# Reading a Binding Surface: A Minibinder on Probable Oligoribonuclease

Our target is Probable oligoribonuclease from Pancrustacea; enzymes of this family trim very short RNA fragments. Our binder is a 67-residue minibinder: one helix, then three strands. Every structure and every binding effect below is a computed estimate, and only experiments could confirm it.

Target sequence: MSTSKSGADDETDLVWMDLEMTGLDVDTDKILEVSCIITDKDLNIKSEGPCFAINYPEDVYKNMNEWCIKHHNESGLIDRCRSSDVTPDKAGDLVMSYLQKNIPKGKCPLAGSSVYMDRLFIRKYMSPVNEYLHYRIVDVSTIKELAKRWYPDIAKAAPRKVFAHRSLDDIMESIQELKYYKEHLFK

Starting binder sequence: MTIEEFAEMLAEEAKAKLLARLKEGTSDQAMVEGKYTDENGNVWTVSALLVYRAKTGEFHLFIAILQ

Predicted starting complex, target first:
């Protein structure tokens, strides 16, 4: 492992992830879709990583609550899971391959919107990925909550998320939201 | 054959698989996986994951290499 610059060893890089799950209870719910990309400290995309749905037995899909069943069927996610070549055991390996190629171990934080929830699922289902990331997170939702309280006009003017059909698009929207806060709140 | 050439072969297989799925309307992704043995006898698992993005009309390829 090189300690010199390899295009991926910048300790200030951010690892953006978005997960879709069967629900929000980490004890019983499962990861259905993963997207991952890496940005530098100025929020420029350095590398796009994998985006995939995960295949499960049918009982996993039918055990979701009614809202999740409706939502995920309307987005087409369940059909993508059914046809996916990616098993749960393989999902972590794909993400690990991406991280190992692009960032140093233990140095880069996880980023996203409400990403603490994603972190819990990553810790449970992708433990090597969890250990490869820095223990801290960059959660755009935290900045959003502070902006709502201290700068409500700026918060109201933030770019709205458009309903995207892919988790990678959701990551792009989160990055744009953080860029907005960087420009308007962090002077 | 190099590991890069092997990965290119898997990527072409993934593209063929994905194009069939797009024609059927069944998925916008495909993955193909294989084992590669290097000159030293090390065995690598190579996965080619391909996603079609309808908004842009572009394919996105991700190659995973794991020992």
């Amino acid at each position: 492992m090189s300690t010199s610059k390899s295009g991926a060893d910048d300790e200030t890089d951010l690892v953006w992830m978005d997960l879709e799950m069967t629900g929000l209870d980490v004890d019983t719910d499962k990861i259905l879709e993963v997207s991952c990309i890496i940005t530098d400290k100025d929020l420029n995309i350095k590398s796009e990583g994998p985006c995939f749905a995960i295949n499960y037995p049918e009982d996993v899909y039918k055990n979701m609550n009614e809202w999740c069943i409706k939502h995920h069927n309307e987005s087409g996610l369940i059909d993508r899971c059914r046809s996916s070549d990616v098993t749960p055991d393989k999902a972590g390996d794909l993400v690990m391959s991406y991280l190992q190629k692009n960032i140093p171990k233990g140095k880069c934080p996880l980023a996203g919107s409400s990403v603490y929830m994603d972190r819990l699922f990553i810790r449970k289902y992708m433990s090597p990925v969890n250990e490869y990331l820095h223990y801290r997170i960059v959660d755009v939702s935290t900045i959003k909550e502070l902006a709502k309280r201290w700068y409500p006009d700026i918060a109201k003017a933030a770019p709205r998320k458009v309903f995207a059909h892919r988790s990678l698009d959701d990551i792009m929207e989160s990055i744009q939201e953080l860029k907005y806060y960087k420009e308007h709140l962090f002077k | 054959m190099t590991i890069e050439e092997f990965a290119e072969m898997l990527a072409e297989e993934a593209k063929a698989k994905l194009l069939a799925r797009l024609k059927e309307g069944t998925s916008d992704q495909a993955m193909v996986e294989g084992k590669y043995t290097d000159e030293n006898g090390n065995v690598w698992t190579v996965s080619a994951l391909l996603v079609y993005r309808a908004k842009t009309g572009e394919f996105h390829l991700f190659i995973a290499i794991l020992q």

How does the starting design sit? Its helix offers Lys17 and Arg21 to the target's Asp85. Its loops pair Asp28 with target Arg166 and Lys55 with target Asp169. Its strands cover a greasier patch: binder Met31, Leu49 and Phe62 lie over target Pro50, Phe52, Val86, Leu94 and Tyr98. Around that patch, binder Glu33 pairs with target Lys90, and binder Arg53 with target Glu48.

In each round we mutate the best design so far, which we call the baseline.

## 1. p.Ser47Asp

Problem: Ser47, on the binder's second strand, hydrogen-bonds to target Lys90. Does the p.Ser47Asp variant enhance binding of the binder to the target?

Solution: Yes, it is predicted to enhance binding, and Asp47 joins the baseline. The new side chain forms a salt bridge with Lys90 and also packs against Lys90 and Leu94. Probably a negative charge simply answers the lysine better than a neutral hydroxyl does.

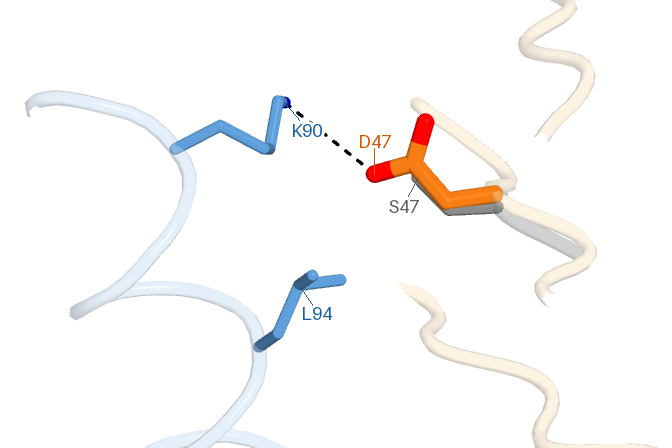
p.Ser47Asp, with the old side chain in gray, the new one in orange and target residues Lys90 and Leu94 in blue. The close-ups each come from a single predicted structure, whose polar contacts are dashed; some don't hold up in repeat predictions, and the text doesn't count them.

## 2. p.His60Arg + p.Ile65Met

Problem: Both residues are on the third strand. His60 lies at the edge of target Glu48 and Gly49, and Ile65 makes slight contact with target Ser97. Would you expect p.His60Arg + p.Ile65Met to destabilise the complex?

Solution: Yes, the complex is predicted to be less stable, so the baseline stands. Yet Arg60 gains a salt bridge and a backbone hydrogen bond to Glu48, while Met65 touches Ser97 as lightly as before. The contacts don't explain the decline, and the two mutations aren't separated.

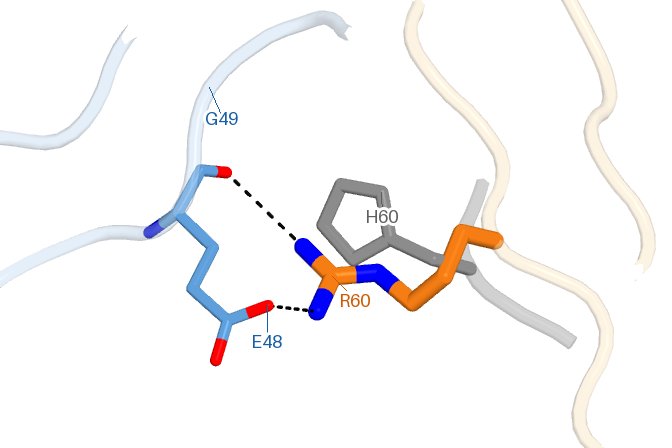
p.His60Arg, shown with target residues Glu48 and Gly49.

## 3. p.His60Leu

Problem: We return to His60, still the baseline residue, and its light touch on target Glu48 and Gly49. How does binding shift, if at all, with p.His60Leu alone?

Solution: It shifts downward, by prediction, and His60 stays. Leu60 only grazes Glu48, although binder Val51 now packs against target Cys51. One likely reason is that a greasy side chain has little to offer a charged glutamate.

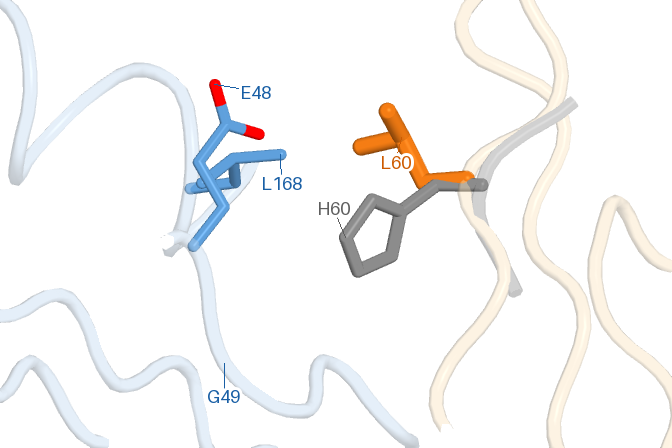
p.His60Leu, shown with target residues Glu48, Gly49 and Leu168.

## 4. p.Asp28Pro + p.Met31Ile

Problem: Loop residue Asp28 holds a salt bridge with target Arg166. Met31, on the first strand, packs on target Asp85, Val86 and Leu94, and its backbone hydrogen-bonds to Asp85. Should we expect p.Asp28Pro + p.Met31Ile to boost binding?

Solution: No, expect a large decline, according to the prediction; neither mutation is kept. Pro28 rests on target Arg80 instead. Ile31 still covers the greasy patch, now reaching Lys90, but its backbone bond to Asp85 is gone. Proline cannot replace aspartate's charge, which may be part of the cost, though the pair hides each mutation's share.

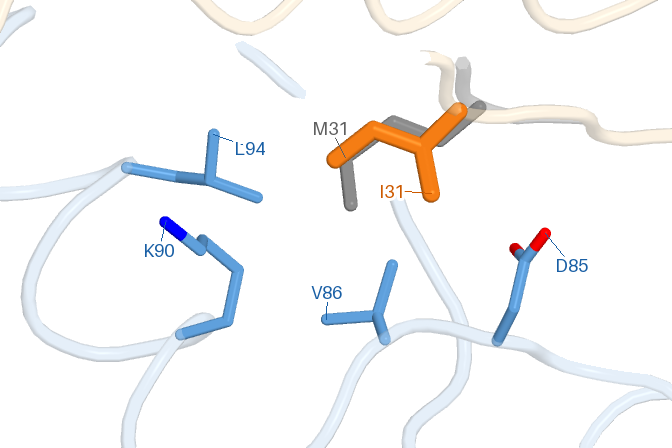
p.Met31Ile, shown with target residues Asp85, Val86, Lys90 and Leu94.

## 5. p.Asp28Tyr + p.His60Ala

Problem: Asp28 again starts from its salt bridge with target Arg166, and His60 from its faint contact with Glu48 and Gly49. Does p.Asp28Tyr + p.His60Ala retain, exceed or fall short of the baseline's binding?

Solution: It is predicted to fall short, and the baseline is unchanged. Tyr28 just brushes Arg166, and Ala60 has no lasting contact with the target. Binder Asp47 also loses its packing on Lys90 and Leu94. Losing the negative charge opposite Arg166 plausibly hurts, but Ala60 may contribute too.

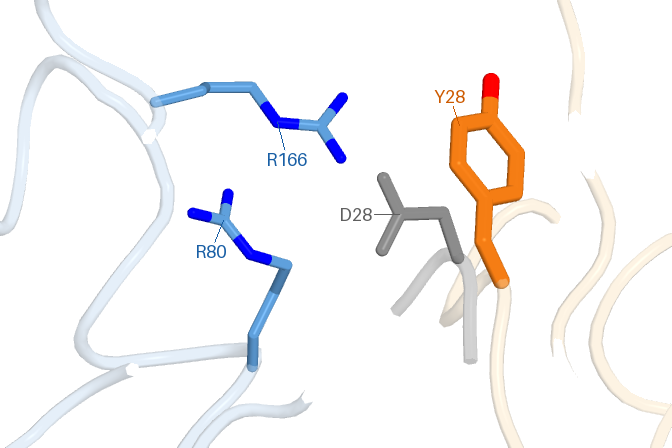
p.Asp28Tyr, shown with target residues Arg80 and Arg166.

## 6. p.Lys17Ile + p.Phe62Tyr

Problem: Lys17, on the helix, forms a salt bridge with target Asp85. Phe62, on the third strand, packs on target Gly49, Pro50, Leu94 and Tyr98. Does the p.Lys17Ile + p.Phe62Tyr variant enhance binding?

Solution: No, it is predicted to reduce binding, and both old residues remain. Ile17 makes no steady contact. Tyr62 gains hydrogen bonds to the backbone of Glu48 and Gly49 but leaves Leu94 and Tyr98. A lost charge pair and thinner greasy packing could each matter; the round cannot say which dominates.

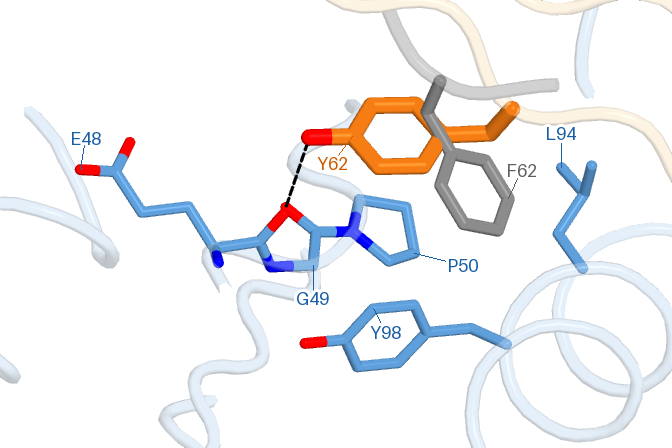
p.Phe62Tyr, shown with target residues Glu48, Gly49, Pro50, Leu94 and Tyr98.

## 7. p.Gln29Leu + p.Thr45Trp

Problem: Gln29, on the first strand, packs on target Phe52 and hydrogen-bonds to the backbone of Ala53. Thr45, on the second strand, lightly meets target Lys90. Would p.Gln29Leu + p.Thr45Trp destabilise the complex?

Solution: Yes, destabilisation is predicted, and the baseline holds. Leu29 keeps Phe52 but cannot make the side-chain hydrogen bond, a likely part of the loss. Trp45, for all its size, finds no steady partner. The effects of the two remain tangled.

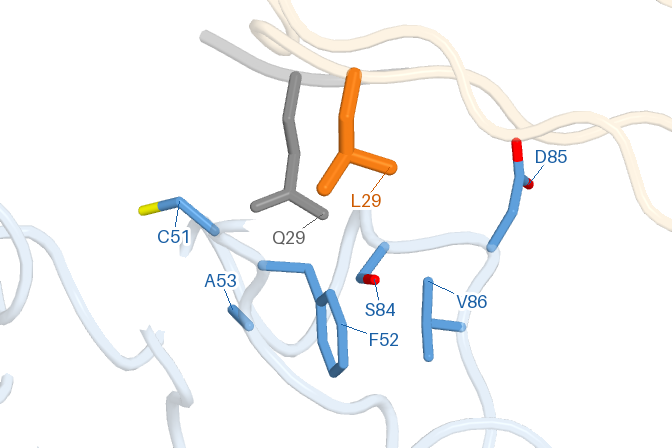
p.Gln29Leu, shown with target residues Cys51, Phe52, Ala53, Ser84, Asp85 and Val86.

## 8. p.Arg21Lys + p.Thr26Gln

Problem: Arg21, on the helix, has a salt bridge with target Asp85 and a hydrogen bond to the backbone of Ser83. Thr26, in the following loop, sits near target Asp79 and Ser83. How might binding shift with p.Arg21Lys + p.Thr26Gln?

Solution: The predicted shift is downward, so neither mutation is adopted. Lys21 keeps both of arginine's interactions, and the backbone of Gln26 even gains a hydrogen bond to Ser83. Nothing in these contacts accounts for the result.

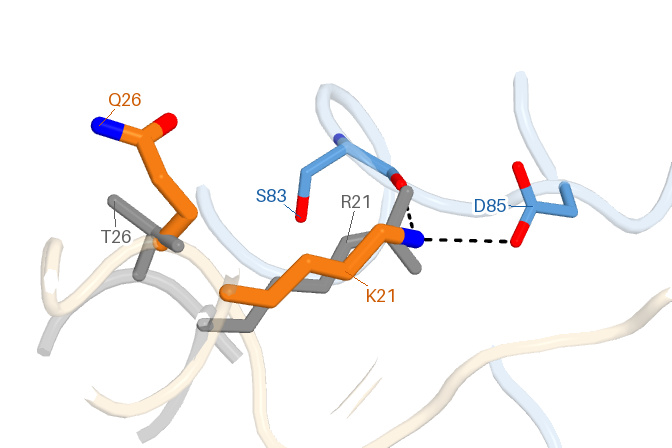
p.Arg21Lys + p.Thr26Gln, shown with target residues Ser83 and Asp85.

## 9. p.Lys17Arg + p.Leu66Ser

Problem: Lys17 pairs with target Asp85; Leu66, near the end of the third strand, packs on target Asp93 and Ser97. Should we expect p.Lys17Arg + p.Leu66Ser to boost binding?

Solution: No, a decline is predicted, and the baseline carries on. Arg17 preserves the salt bridge, whereas Ser66 scarcely reaches Asp93. The smaller side chain probably gives up useful packing, although the arginine is not cleared of blame.

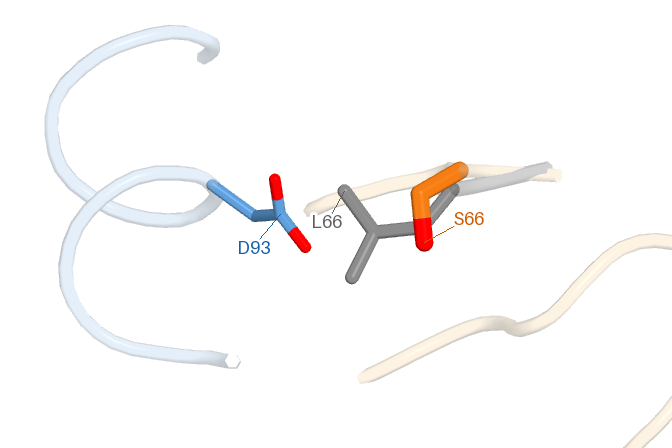
p.Leu66Ser, with the old binder laid onto the new pose and target residue Asp93 shown.

## 10. p.Glu13Lys + p.Val51Gln

Problem: Glu13, on the helix, has no steady target contact. Val51, on the second strand, lies lightly against target Cys51. Does p.Glu13Lys + p.Val51Gln retain, exceed or fall short of the baseline's binding?

Solution: It is predicted to exceed it, and both mutations enter the baseline. Gln51 packs on Cys51 and hydrogen-bonds to its backbone, while Lys13 still touches nothing steadily. Nearby, binder Gln29 switches its hydrogen bond from Ala53 to the backbone of Cys51, and Arg53 gains one to that of Gly49. A polar side chain able to meet exposed backbone is the likelier help, but Lys13 was not tested separately.

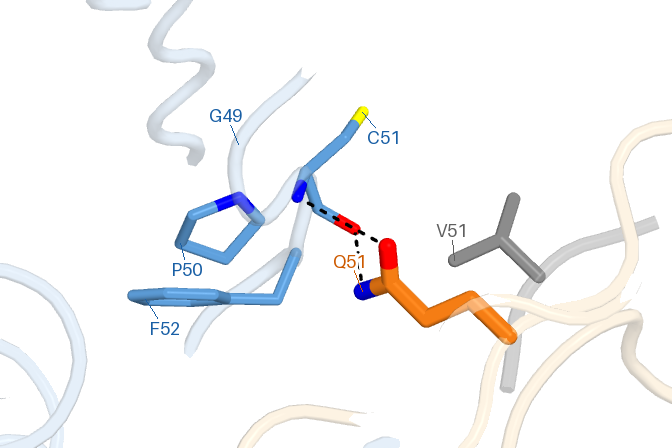
p.Val51Gln, shown with target residues Gly49, Pro50, Cys51 and Phe52.

## 11. p.Gln51Met + p.Phe62Trp

Problem: The new Gln51 hydrogen-bonds to the backbone of target Cys51, and Phe62 now packs on target Gly49, Pro50 and Tyr98. Does p.Gln51Met + p.Phe62Trp enhance binding?

Solution: No, the prediction is reduced binding, so Gln51 and Phe62 stay. Met51 still packs on Cys51 without the hydrogen bond. Trp62 bonds to the backbone of Glu48 and Gly49 but no longer packs on Tyr98. Either loss could be responsible.

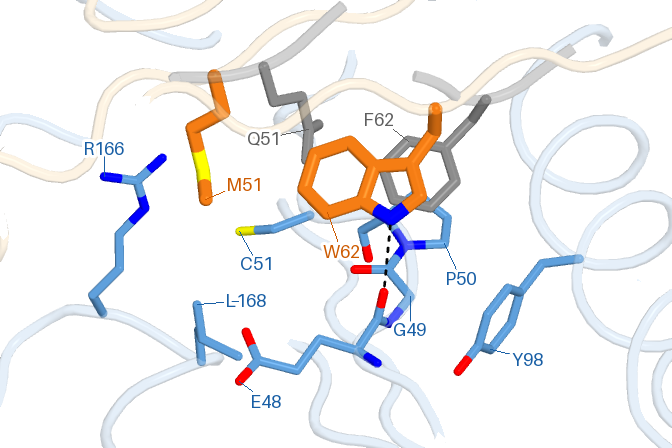
p.Gln51Met + p.Phe62Trp, shown with target residues Glu48, Gly49, Pro50, Cys51, Tyr98, Arg166 and Leu168.

## 12. p.Leu49Arg

Problem: Leu49, on the second strand, packs on target Leu94. Would p.Leu49Arg, on its own, destabilise the complex?

Solution: Yes, strongly, according to the prediction, and Leu49 is retained. The modelled binder settles in a different pose, with Arg49 against target Leu168. A long, charged side chain is probably a poor substitute in a greasy spot.

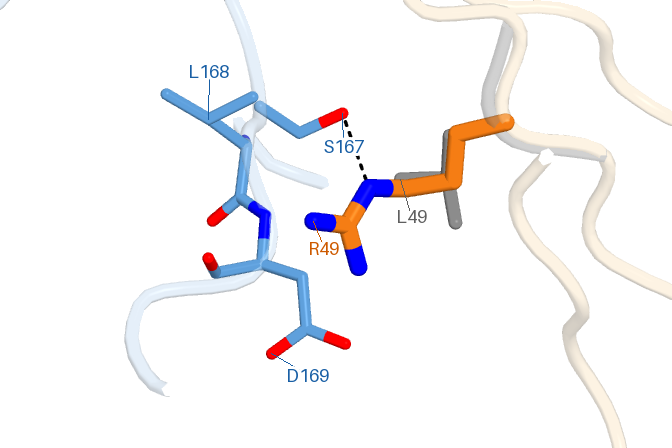
p.Leu49Arg, with the old binder laid onto the new pose and target residues Ser167, Leu168 and Asp169 shown.

## 13. p.His60Leu + p.Ala64Val

Problem: His60 lightly touches target Glu48. Ala64, also on the third strand, packs on target Asp93 and Leu94. How does binding shift with p.His60Leu + p.Ala64Val?

Solution: It is predicted to shift upward, and both mutations join the baseline. Leu60 still only skims Glu48. Val64 keeps Ala64's partners, and the backbone of binder Ile63 gains a hydrogen bond to Ser97. Valine's extra bulk may fill the space beside Leu94 better, but its share cannot be separated from leucine's.

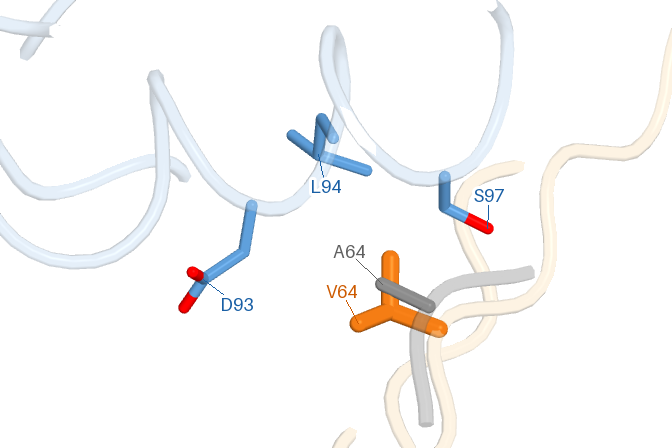
p.Ala64Val, shown with target residues Asp93, Leu94 and Ser97.

## 14. p.Arg53Ala + p.Phe62Met

Problem: Arg53, on the second strand, has a salt bridge with target Glu48, a hydrogen bond to the backbone of Gly49 and packing on Leu168. Phe62 packs on target Gly49, Pro50 and Tyr98. Should we expect p.Arg53Ala + p.Phe62Met to boost binding?

Solution: No, a steep decline is predicted, and neither is kept. Ala53 has no steady contact, and Met62 packs on Pro50 and Leu94 only. Removing arginine's charge and reach is a plausible cause, with the loss of the aromatic ring perhaps adding to it.

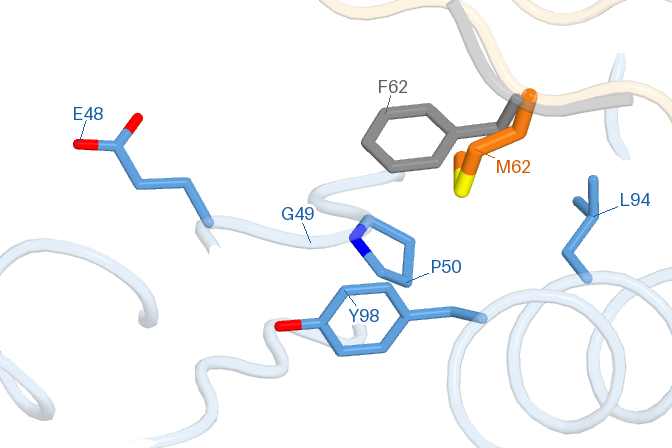
p.Phe62Met, shown with target residues Glu48, Gly49, Pro50, Leu94 and Tyr98.

## 15. p.Gln29Ser + p.Phe62His

Problem: Gln29 now hydrogen-bonds to the backbone of target Cys51 and packs on Phe52; Phe62 keeps its place on Gly49, Pro50 and Tyr98. Does p.Gln29Ser + p.Phe62His retain, exceed or fall short of the baseline's binding?

Solution: It is predicted to fall far short, and the baseline survives intact. Ser29 hardly meets Cys51, and His62 keeps Gly49 and Pro50 but not Tyr98. Serine is probably too short to do glutamine's work, though histidine may share the cost.

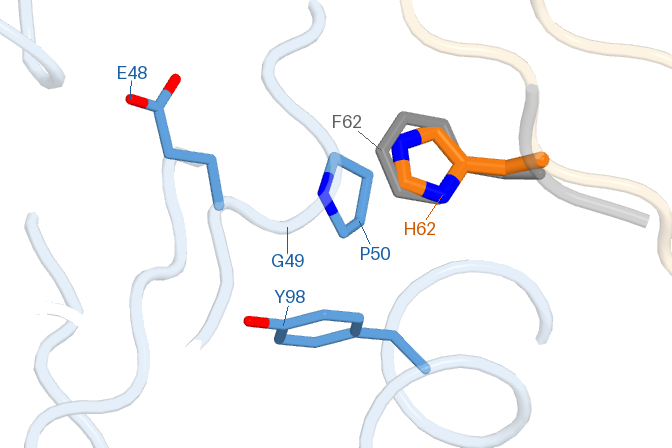
p.Phe62His, shown with target residues Glu48, Gly49, Pro50 and Tyr98.

## The best design

The overall best is therefore the round 13 design, predicted to bind far better than the starting one. It carries Lys13, Asp47, Gln51, Leu60 and Val64.

Final binder sequence: MTIEEFAEMLAEKAKAKLLARLKEGTSDQAMVEGKYTDENGNVWTVDALLQYRAKTGEFLLFIVILQ

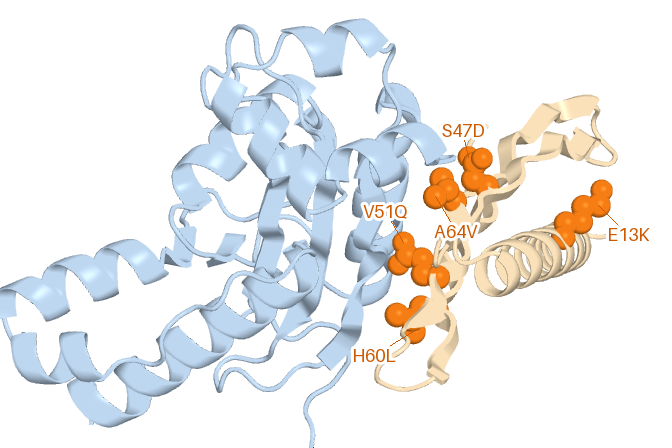
The whole final complex, with the target in pale blue, the binder in pale orange and the side chains that differ from the start as orange spheres.

## What this target wants from a binder

The predictions favor a greasy core with matched charges around it. At position 62, keep phenylalanine: Tyr, Trp, Met and His all lose its packing on target Tyr98 and all fare worse, though always alongside another mutation. At 49, keep leucine; arginine fails there on its own. At 64, valine looks promising beside target Leu94, but it was tested only with Leu60.

Around the core, match charge to charge. Asp47 facing target Lys90 is the clearest gain, since it was tested alone. Keep Asp28 for target Arg166 and Arg53 for target Glu48; their replacements do worse, always in company. Lysine at 17 and arginine at 21 suit target Asp85, but swaps that preserve those salt bridges also sit in weaker designs, so a salt bridge alone guarantees nothing.

Along the target's Cys51 to Ala53 stretch, favor glutamine at 29 and 51, which can both pack and hydrogen-bond to backbone. Avoid trading them for purely greasy or very short side chains. Position 60 stays open: leucine does worse alone in the early baseline, yet belongs to the best design beside Val64.